The starting design was an antibody Fv modelled against inositol-phosphate phosphatase from Clavibacter michiganensis, with its loops gathered around the target's C-terminal helix and tail. All structures and binding outcomes described here were predicted by a computer model, not measured.

Target sequence: MNTGVPLSLALVGTGFSYDAETRMRQGRVVTDLLGEVRDIRRIGAASLDLCDVAAGRTDACFERGLKPWDHAAGALIAAEAGARVTGTGGGPASAELLIAAHPELARALEERLERPRA

Starting design: VH: EVKLVESGGGLVQPGGSLRLSCATSGFDLIFYYMAWVRQPPGKALEWLAFIDNNTKKVTTDYSASVKGRFTISRDNSQSILYLQMNTLRAEDSATYYCARDGFRGEDGGYWGQGTLVTVSA VL: QVLMTQTPLSLPVSLGDQASISCRSSQSLVNDYGNTFLEWYLQKPGQSPKLLIYKVSNRASGVPDRFSGSGSGTDFTLKISRVEAEDLGVYYCFQDTFTPATFGGGTKLEIK

Here is the predicted structure of the unmutated complex.
């Protein structure tokens, strides 16, 4: 799992819902992030996003609307690699939010997801 | 342990310049927004400026009272935040604090102890 | 720039009283994602400000539960259910939803 990567140089994975209205809201978040991160990687499964963070192929991932089983196995692998898997406010991951990254990057990413400034 | 220590304050004449420094430790500066806040003696706190954590295209913003005269900057490798203050006026006399910008509250409740700037003839 | 107006400017109390401090913003503090970054600070004499409340109603670590924040949109309130001597000082509301961020003018909580 990658360490010391600042938000502006981070490769960030996320997924999109099959529901078109939800995808449009997710697209607006991605629009805001594209000015803040190195690049966005779109992957079709949350467990693959988490594994990519653990393996160091991406620096972070975030998801909303996940079921517990979608993130349980990947979250364990990411945590064992030194990635923090957190939800809103640094609390437990939930359907509201999951972030996996090294702790300081995870904080910086969540700040952008809640308070865009650019 | 998160620490913020301001320095560079002192006595200066109107129209003069000072550069304040904020030494940071206990966190990696590159991940955080940083701010400067001041408080004139006996008066309210005044937010002055912030600098974002984007290493490619840095975003800053300033209160109207200092815009055009003050410049916030950072050196991530040295873990230092700066405030360059030009064209100083008597009303700029205050204690100056650096602060880590708060997002979650617990992450952003960190302020230095301040450095005093006095602008007088 | 968002104007933050605190009332009252001075609040004399007896120990054990309930205290209530109001903060009003010149515009809604809800951002495009539905979040509000409204904070309350206490500054005791000779000290740096200390964070009490963040995001309207969340107590910072170590802050007693006699402190509570509430409100939405443009109107916000800090309440202290039973004032203690350690609570005396100047209270500031602060918005960081929009840049430039802004402080309120302060409310001095003092003994009658």
């Amino acid at each position: 799992m990658n360490t010391g990567v600042p938000l502006s140089l981070a490769l960030v994975g996320t997924g999109f819902s099959y529901d078109a209205e939800t995808r449009m809201r997710q697209g607006r978040v991605v629009t805001d992030l594209l000015g803040e991160v190195r690049d966005i990687r779109r992957i079709g499964a949350a467990s693959l996003d988490l594994c990519d963070v653990a393996a160091g192929r991406t620096d972070a991932c975030f998801e909303r609307g996940l079921k517990p089983w979608d993130h349980a196995a990947g979250a364990l692998i990411a945590a064992e690699a030194g990635a923090r898997v957190t939800g809103t406010g640094g609390g437990p991951a939930s359907a509201e939010l999951l972030i996996a990254a090294h702790p300081e990057l995870a904080r910086a990413l969540e700040e952008r997801l809640e308070r865009p400034r650019a | 342990e998160v620490k913020l220590v301001e320095s560079g304050g002192g006595l200066v004449q109107p129209g003069g310049s000072l550069r304040l420094s904020c030494a940071t430790s206990g966190f990696d500066l590159i991940f955080y927004y940083m701010a400067w806040v001041r408080q004139p003696p006996g008066k309210a706190l005044e937010w002055l400026a912030f600098i974002d954590n984007n290493t490619k295209k840095v975003t800053t913003d300033y209160s109207a009272s200092v815009k055009g005269r003050f410049t916030i900057s950072r050196d991530n490798s040295q873990s230092i935040l700066y405030l360059q203050m030009n064209t100083l006026r008597a009303e700029d006399s205050a204690t100056y604090y650096c602060a880590r910008d708060g997002f979650r509250g617990e992450d952003g409740g960190y302020w230095g102890q301040g450095t005093l700037v006095t602008v007088s003839a | 720039q968002v104007l933050m107006t605190q009332t009252p400017l001075s609040l004399p109390v007896s120990l054990g009283d309930q205290a209530s401090i109001s903060c009003r913003s010149s515009q809604s503090l809800v951002n495009d994602y539905g979040n509000t970054f409204l904070e309350w600070y206490l500054q005791k004499p000779g000290q740096s400000p200390k964070l009490l409340i963040y995001k309207v109603s969340n107590r910072a670590s170590g802050v007693p539960d006699r402190f509570s924040g509430s409100g939405s949109g443009t109107d916000f309130t800090l309440k202290i259910s039973r004032v203690e001597a350690e609570d005396l000082g100047v209270y500031y509301c602060f918005q960081d939803t929009f840049t430039p961020a802004t402080f309120g003018g302060g409310t001095k909580l003092e003994i009658k």

Antibody residues carry H: (heavy) or L: (light), target residues have no prefix, and numbering is sequential along each chain.

The site was rich in charge. CDR-H3 lay along the helix, forming salt bridges with Arg107, Glu110 and Arg115, while the light chain met the stretch from Leu113 to Arg117. CDR-H1 covered a nonpolar patch around Pro6 and Leu105, and CDR-H2 reached Ser8, Gly35 and Arg112. Each trial was compared with the baseline, the best design up to that point.

Trial 1 changed H:Thr55 to Asp and H:Lys57 to Arg in CDR-H2. The threonine had hydrogen-bonded to Ser8, and the lysine had no stable contact. The pair was predicted to improve binding and became the baseline. H:Asp55 kept the bond to Ser8, and H:Arg57 grazed Gly35, Glu36 and Ala118. Nearby, H:Asn54 moved its hydrogen bond from the backbone of Gly35 to that of Glu36, and H:Lys56 settled against Ser8. The loop may have seated better, though neither substitution could be credited alone.

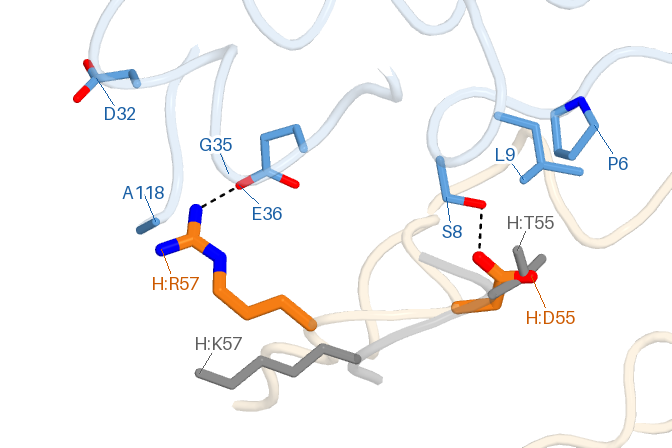
H:Thr55 to Asp and H:Lys57 to Arg near Ser8, Gly35 and Glu36, with old side chains gray, new ones orange and target residues blue. In every panel, a dashed line is a polar contact in that particular model; the text follows the consensus of the predictions, so the two can differ.

Trial 2 changed H:Asp52 to Tyr and H:Arg57 to Leu in the same loop. The aspartate had formed a salt bridge with Arg112 despite lying near Glu36, while the arginine made only glancing contacts. This combination was computed to be unfavorable and was dropped. The tyrosine rested against Arg112, the leucine brushed Ser8, Gly35 and Glu36, and hydrogen bonds from H:Tyr32, H:Asn53 and H:Asn54 disappeared. Losing polar partners for Arg112 was a plausible cause, but the substitutions were not separated.

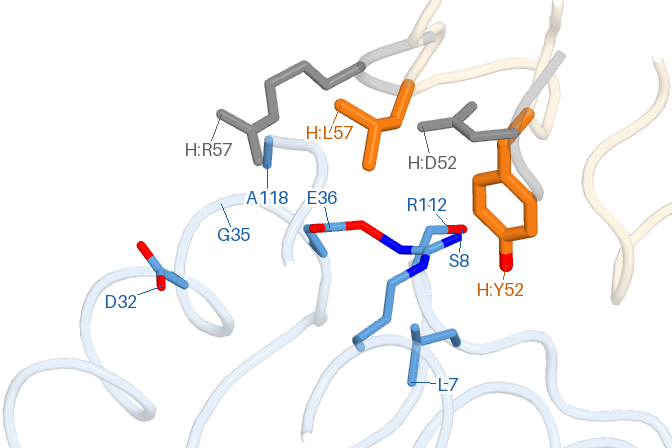
H:Asp52 to Tyr and H:Arg57 to Leu, with Ser8, Gly35, Glu36 and Arg112.

Trial 3 changed H:Asp28 to Lys in CDR-H1. The aspartate had made a backbone hydrogen bond to Glu104, bringing like charges together. Predicted binding was essentially unchanged, and the baseline stood. The lysine formed a salt bridge with Glu104, but H:Tyr32 lost its hydrogen bond to that residue, so gain and loss may have cancelled.

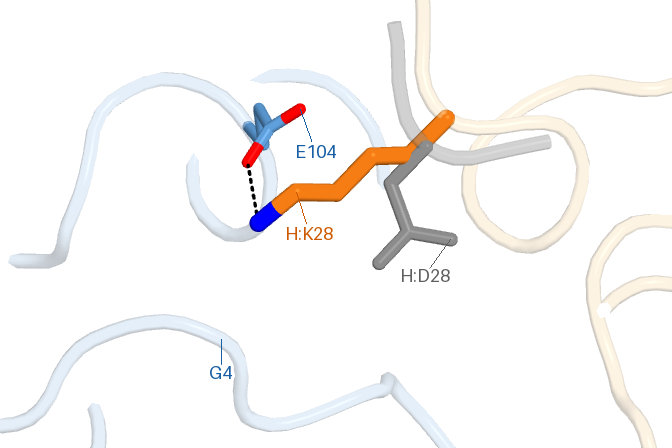
H:Asp28 to Lys, with Gly4 and Glu104.

Trial 4 changed L:Tyr33 to Arg in CDR-L1, where the ring had lain against Leu113, Glu114 and Pro116. By the model, this variant was more likely to bind, and it was carried forward. The arginine kept contact with Glu114 and Pro116, formed a salt bridge with Asp32 and hydrogen-bonded to the Leu113 backbone. Its long stem probably replaced the ring's packing while its charged tip added polar anchors.

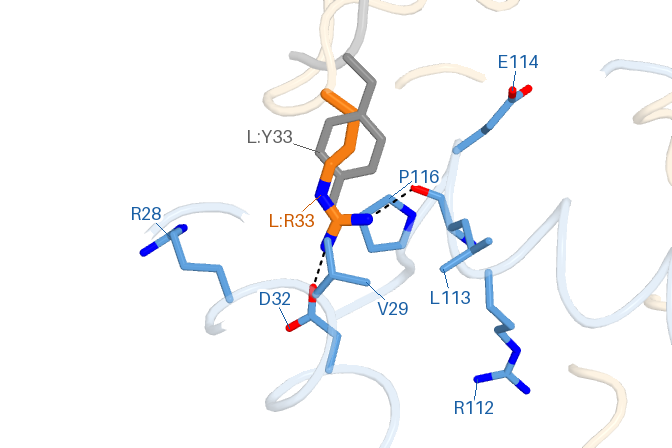
L:Tyr33 to Arg among Asp32, Leu113, Glu114 and Pro116.

Trial 5 changed H:Phe103 to Leu in CDR-H3. The phenylalanine had spanned Glu110, Glu111 and Glu114. The substitution was predicted to impair binding and was not kept. Leucine touched the same glutamates and added a backbone hydrogen bond to Glu111, while H:Arg57 lost contact with Gly35. A broad, flat ring may have covered the glutamates' carbon stems better than a smaller, branched side chain.

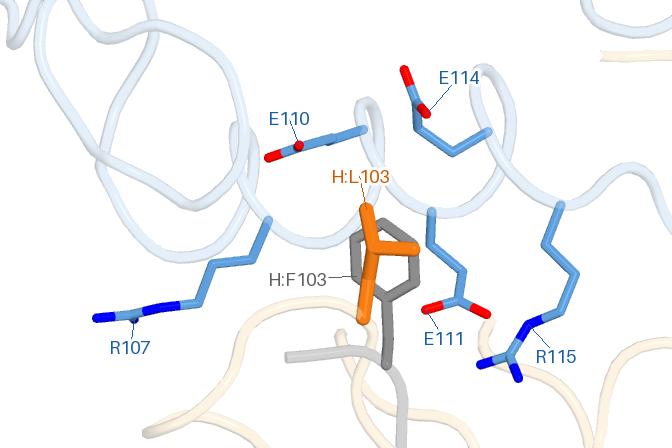
H:Phe103 to Leu beside Glu110, Glu111 and Glu114.

Trial 6 changed H:Gly102 to Ser, at a CDR-H3 position whose backbone hydrogen-bonded to Arg115. The substitution was computed to be favorable and joined the baseline. Serine kept that bond without adding a contact, and H:Arg57 gained a hydrogen bond to the Gly35 backbone. The local contacts did not explain the gain, although replacing a flexible glycine may have steadied the loop.

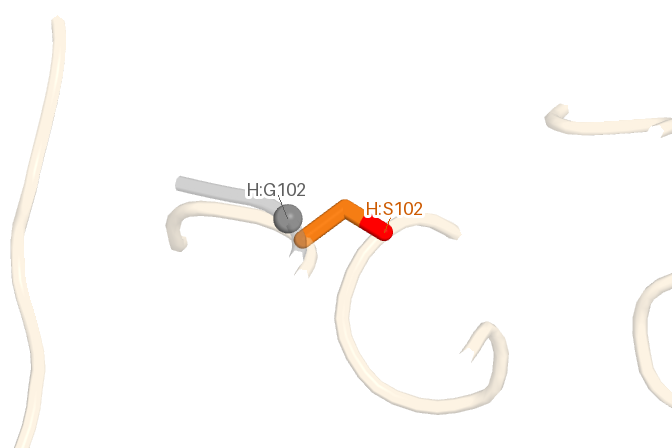
H:Gly102 to Ser, with no target residue near enough to be drawn.

Trial 7 changed H:Glu106 to Arg, at a CDR-H3 position with no lasting target contact. The variant was much less likely to bind, by the model, and was discarded. The arginine reached Gly89 and Gly90 and hydrogen-bonded to the Gly89 backbone. These added contacts did not account for the loss. Reversing the charge may have disturbed a loop that already carried H:Arg104 and faced Arg107.

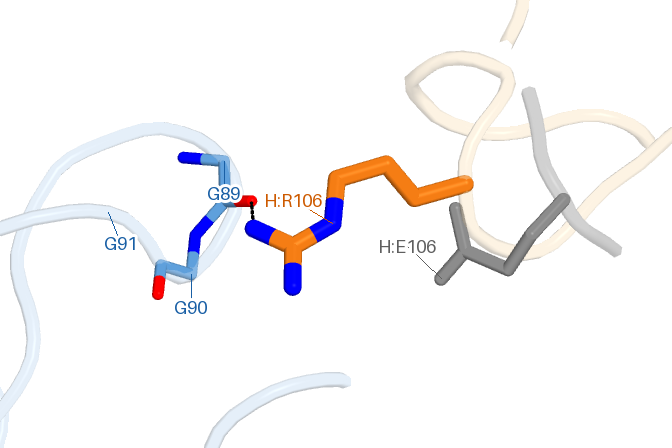
H:Glu106 to Arg, with Gly89, Gly90 and Gly91.

Trial 8 combined H:Phe103 to Leu with H:Arg104 to Tyr. In this baseline the phenylalanine touched Arg107 as well as the glutamates, and H:Arg104 lay against Gly89 and Arg107 and paired with Glu110. Together the substitutions were predicted to impair binding severely, and neither was retained. Leucine reached only Glu110 and Glu111, and tyrosine replaced the salt bridge with a hydrogen bond. Despite new hydrogen bonds from the light chain, H:Tyr33 lost its bond to Arg112 and L:Lys55 its salt bridge with Glu114. Altering both neighbors may have shifted the wider interface.

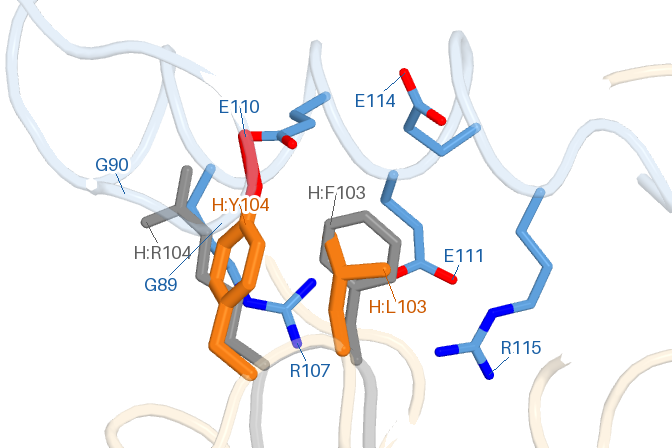
H:Phe103 to Leu and H:Arg104 to Tyr, with Gly89, Arg107, Glu110, Glu111 and Glu114.

Trial 9 paired H:Tyr33 to Ser in CDR-H1 with H:Glu106 to Arg. The tyrosine had touched Glu111 and Arg117 and hydrogen-bonded to Arg112, whereas the glutamate had no stable partner. The pair was computed to be unfavorable and was set aside. Serine hydrogen-bonded to Glu111, the arginine again reached Gly89 and Gly90, and L:Asp96 lost its salt bridge with Arg117. Because the arginine alone had fared worse still, the loss could not be assigned to the serine.

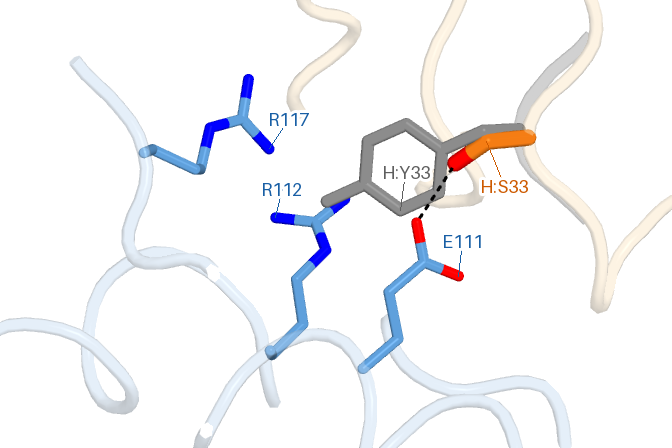
H:Tyr33 to Ser, with Glu111, Arg112 and Arg117.

Trial 10 combined H:Phe103 to Leu with H:Glu106 to Arg, replacing the ring on the helix and the unengaged glutamate. By the model, binding became far less likely, so the baseline stayed. Leucine now touched Arg115 instead of the helix, and the arginine lay against Gly89 and Gly90, close to Arg107. H:Asp101 lost its backbone bond to Arg107, and H:Tyr33 and L:Asp96 lost contacts with Arg117. Poorer packing and charge repulsion may both have contributed.

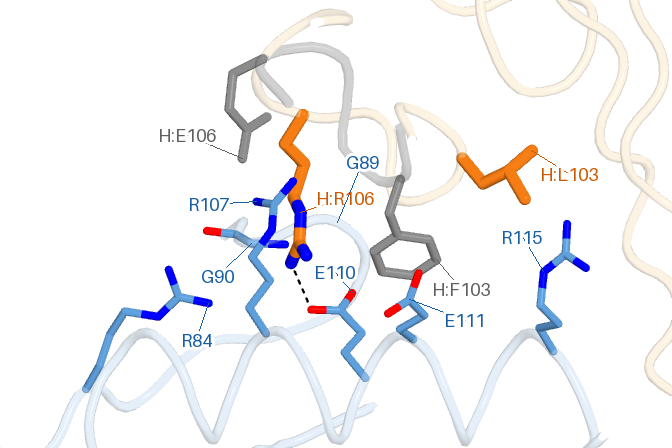
H:Phe103 to Leu and H:Glu106 to Arg, with Gly89, Gly90, Arg107 and Arg115.

Trial 11 changed only H:Arg104 to Tyr, removing its salt bridge with Glu110. The substitution was computed to be roughly neutral and was not adopted. Tyrosine hydrogen-bonded to Glu110 and lay across Gly89, Gly90 and Arg107, which apparently compensated. The large loss in trial 8 therefore probably arose from the leucine or from the combination.

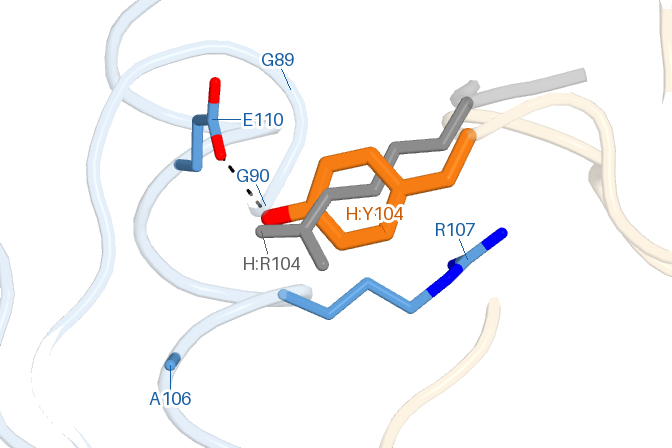
H:Arg104 to Tyr among Gly89, Gly90, Arg107 and Glu110.

Trial 12 changed H:Tyr32 to Phe in CDR-H1 and L:Arg33 to Lys. The tyrosine had hydrogen-bonded to Glu104 and touched Arg107, while the arginine had engaged Val29, Asp32, Leu113 and Pro116. The pair was predicted to impair binding greatly and was rejected. Phenylalanine kept only the Arg107 contact, and lysine kept the Asp32 salt bridge and Pro116 but lost Val29 and the Leu113 backbone bond. The missing hydrogen bonds were a likely cause, though each substitution's share remained unknown.

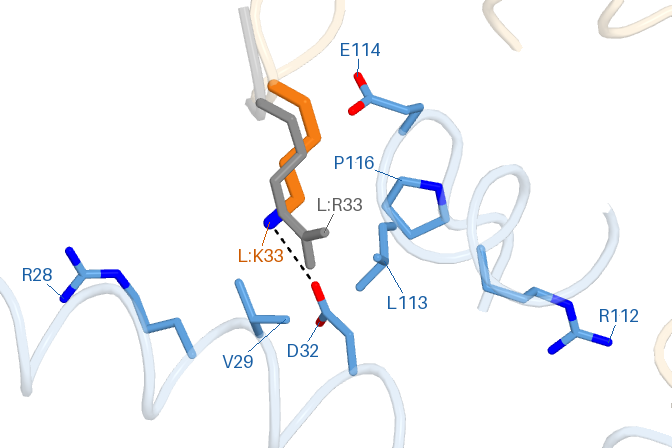
L:Arg33 to Lys, with Val29, Asp32, Leu113 and Pro116.

Trial 13 changed H:Asn53 to Glu in CDR-H2, where the amide had hydrogen-bonded to Arg112. The variant was less likely to bind, by the model, and was not kept. Rather than pairing with Arg112, the glutamate merely brushed Ala108, and H:Asn54 lost its bond to the Glu36 backbone. Side-chain length and geometry seemed to matter more here than complementary charge.

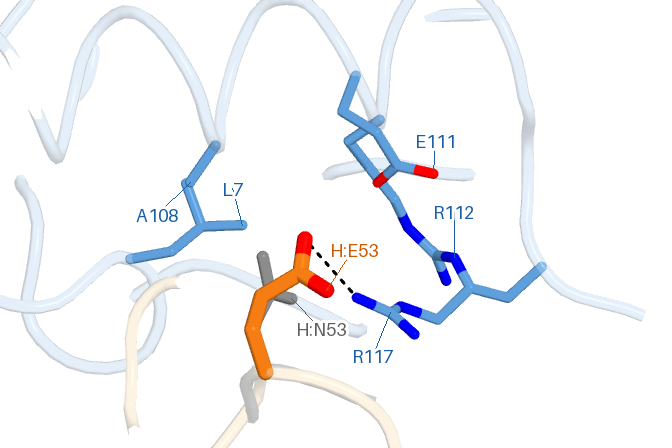
H:Asn53 to Glu near Ala108, Glu111 and Arg112.

Trial 14 changed H:Phe50 to Glu in CDR-H2, where the ring had rested against Arg117. Predicted binding hardly moved, and the baseline was retained. The glutamate formed a salt bridge with Arg117, suggesting that charge pairing and aromatic packing served about equally well there.

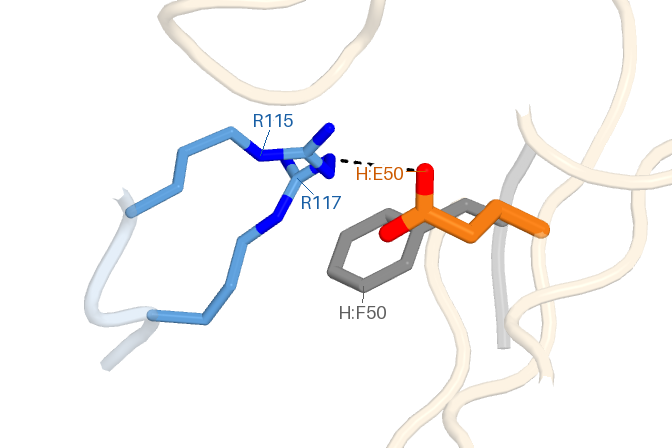
H:Phe50 to Glu, with Arg115 and Arg117.

The best design overall came from trial 6 and carried H:Thr55 to Asp, H:Lys57 to Arg, H:Gly102 to Ser and L:Tyr33 to Arg. By the model, it was far more likely to bind than the starting design, and its interface was predicted with confidence.

Final design: VH: EVKLVESGGGLVQPGGSLRLSCATSGFDLIFYYMAWVRQPPGKALEWLAFIDNNDKRVTTDYSASVKGRFTISRDNSQSILYLQMNTLRAEDSATYYCARDSFRGEDGGYWGQGTLVTVSA VL: QVLMTQTPLSLPVSLGDQASISCRSSQSLVNDRGNTFLEWYLQKPGQSPKLLIYKVSNRASGVPDRFSGSGSGTDFTLKISRVEAEDLGVYYCFQDTFTPATFGGGTKLEIK

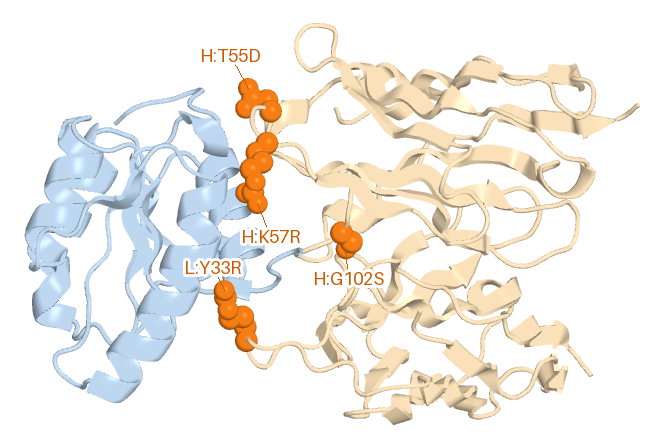
The final complex, with the target pale blue, the binder pale orange and the side chains that differ from the start as orange spheres.

Against this target, the predictions favored a binder that combined packing with well-placed polar bonds along the C-terminal helix and tail. They preferred L:Arg33 linking Asp32 to the Leu113 backbone, the ring of H:Phe103 across the helix, serine over glycine at H:102, and H:Asp55 together with H:Arg57 near Ser8 and Glu36. They supported keeping short polar side chains at H:52 and H:53 for Arg112 and, less certainly, the H:Tyr32 hydroxyl for Glu104. The acidic H:Asp101, H:Asp107 and L:Asp96 paired with target arginines but were never varied. Aspartate or lysine served at H:28, phenylalanine or glutamate at H:50, and arginine or tyrosine at H:104, so a new salt bridge did not guarantee a predicted gain. The predictions disfavored leucine at H:103, glutamate at H:53 and, most strongly, arginine at H:106 and the seemingly conservative pairing of H:Phe32 with L:Lys33.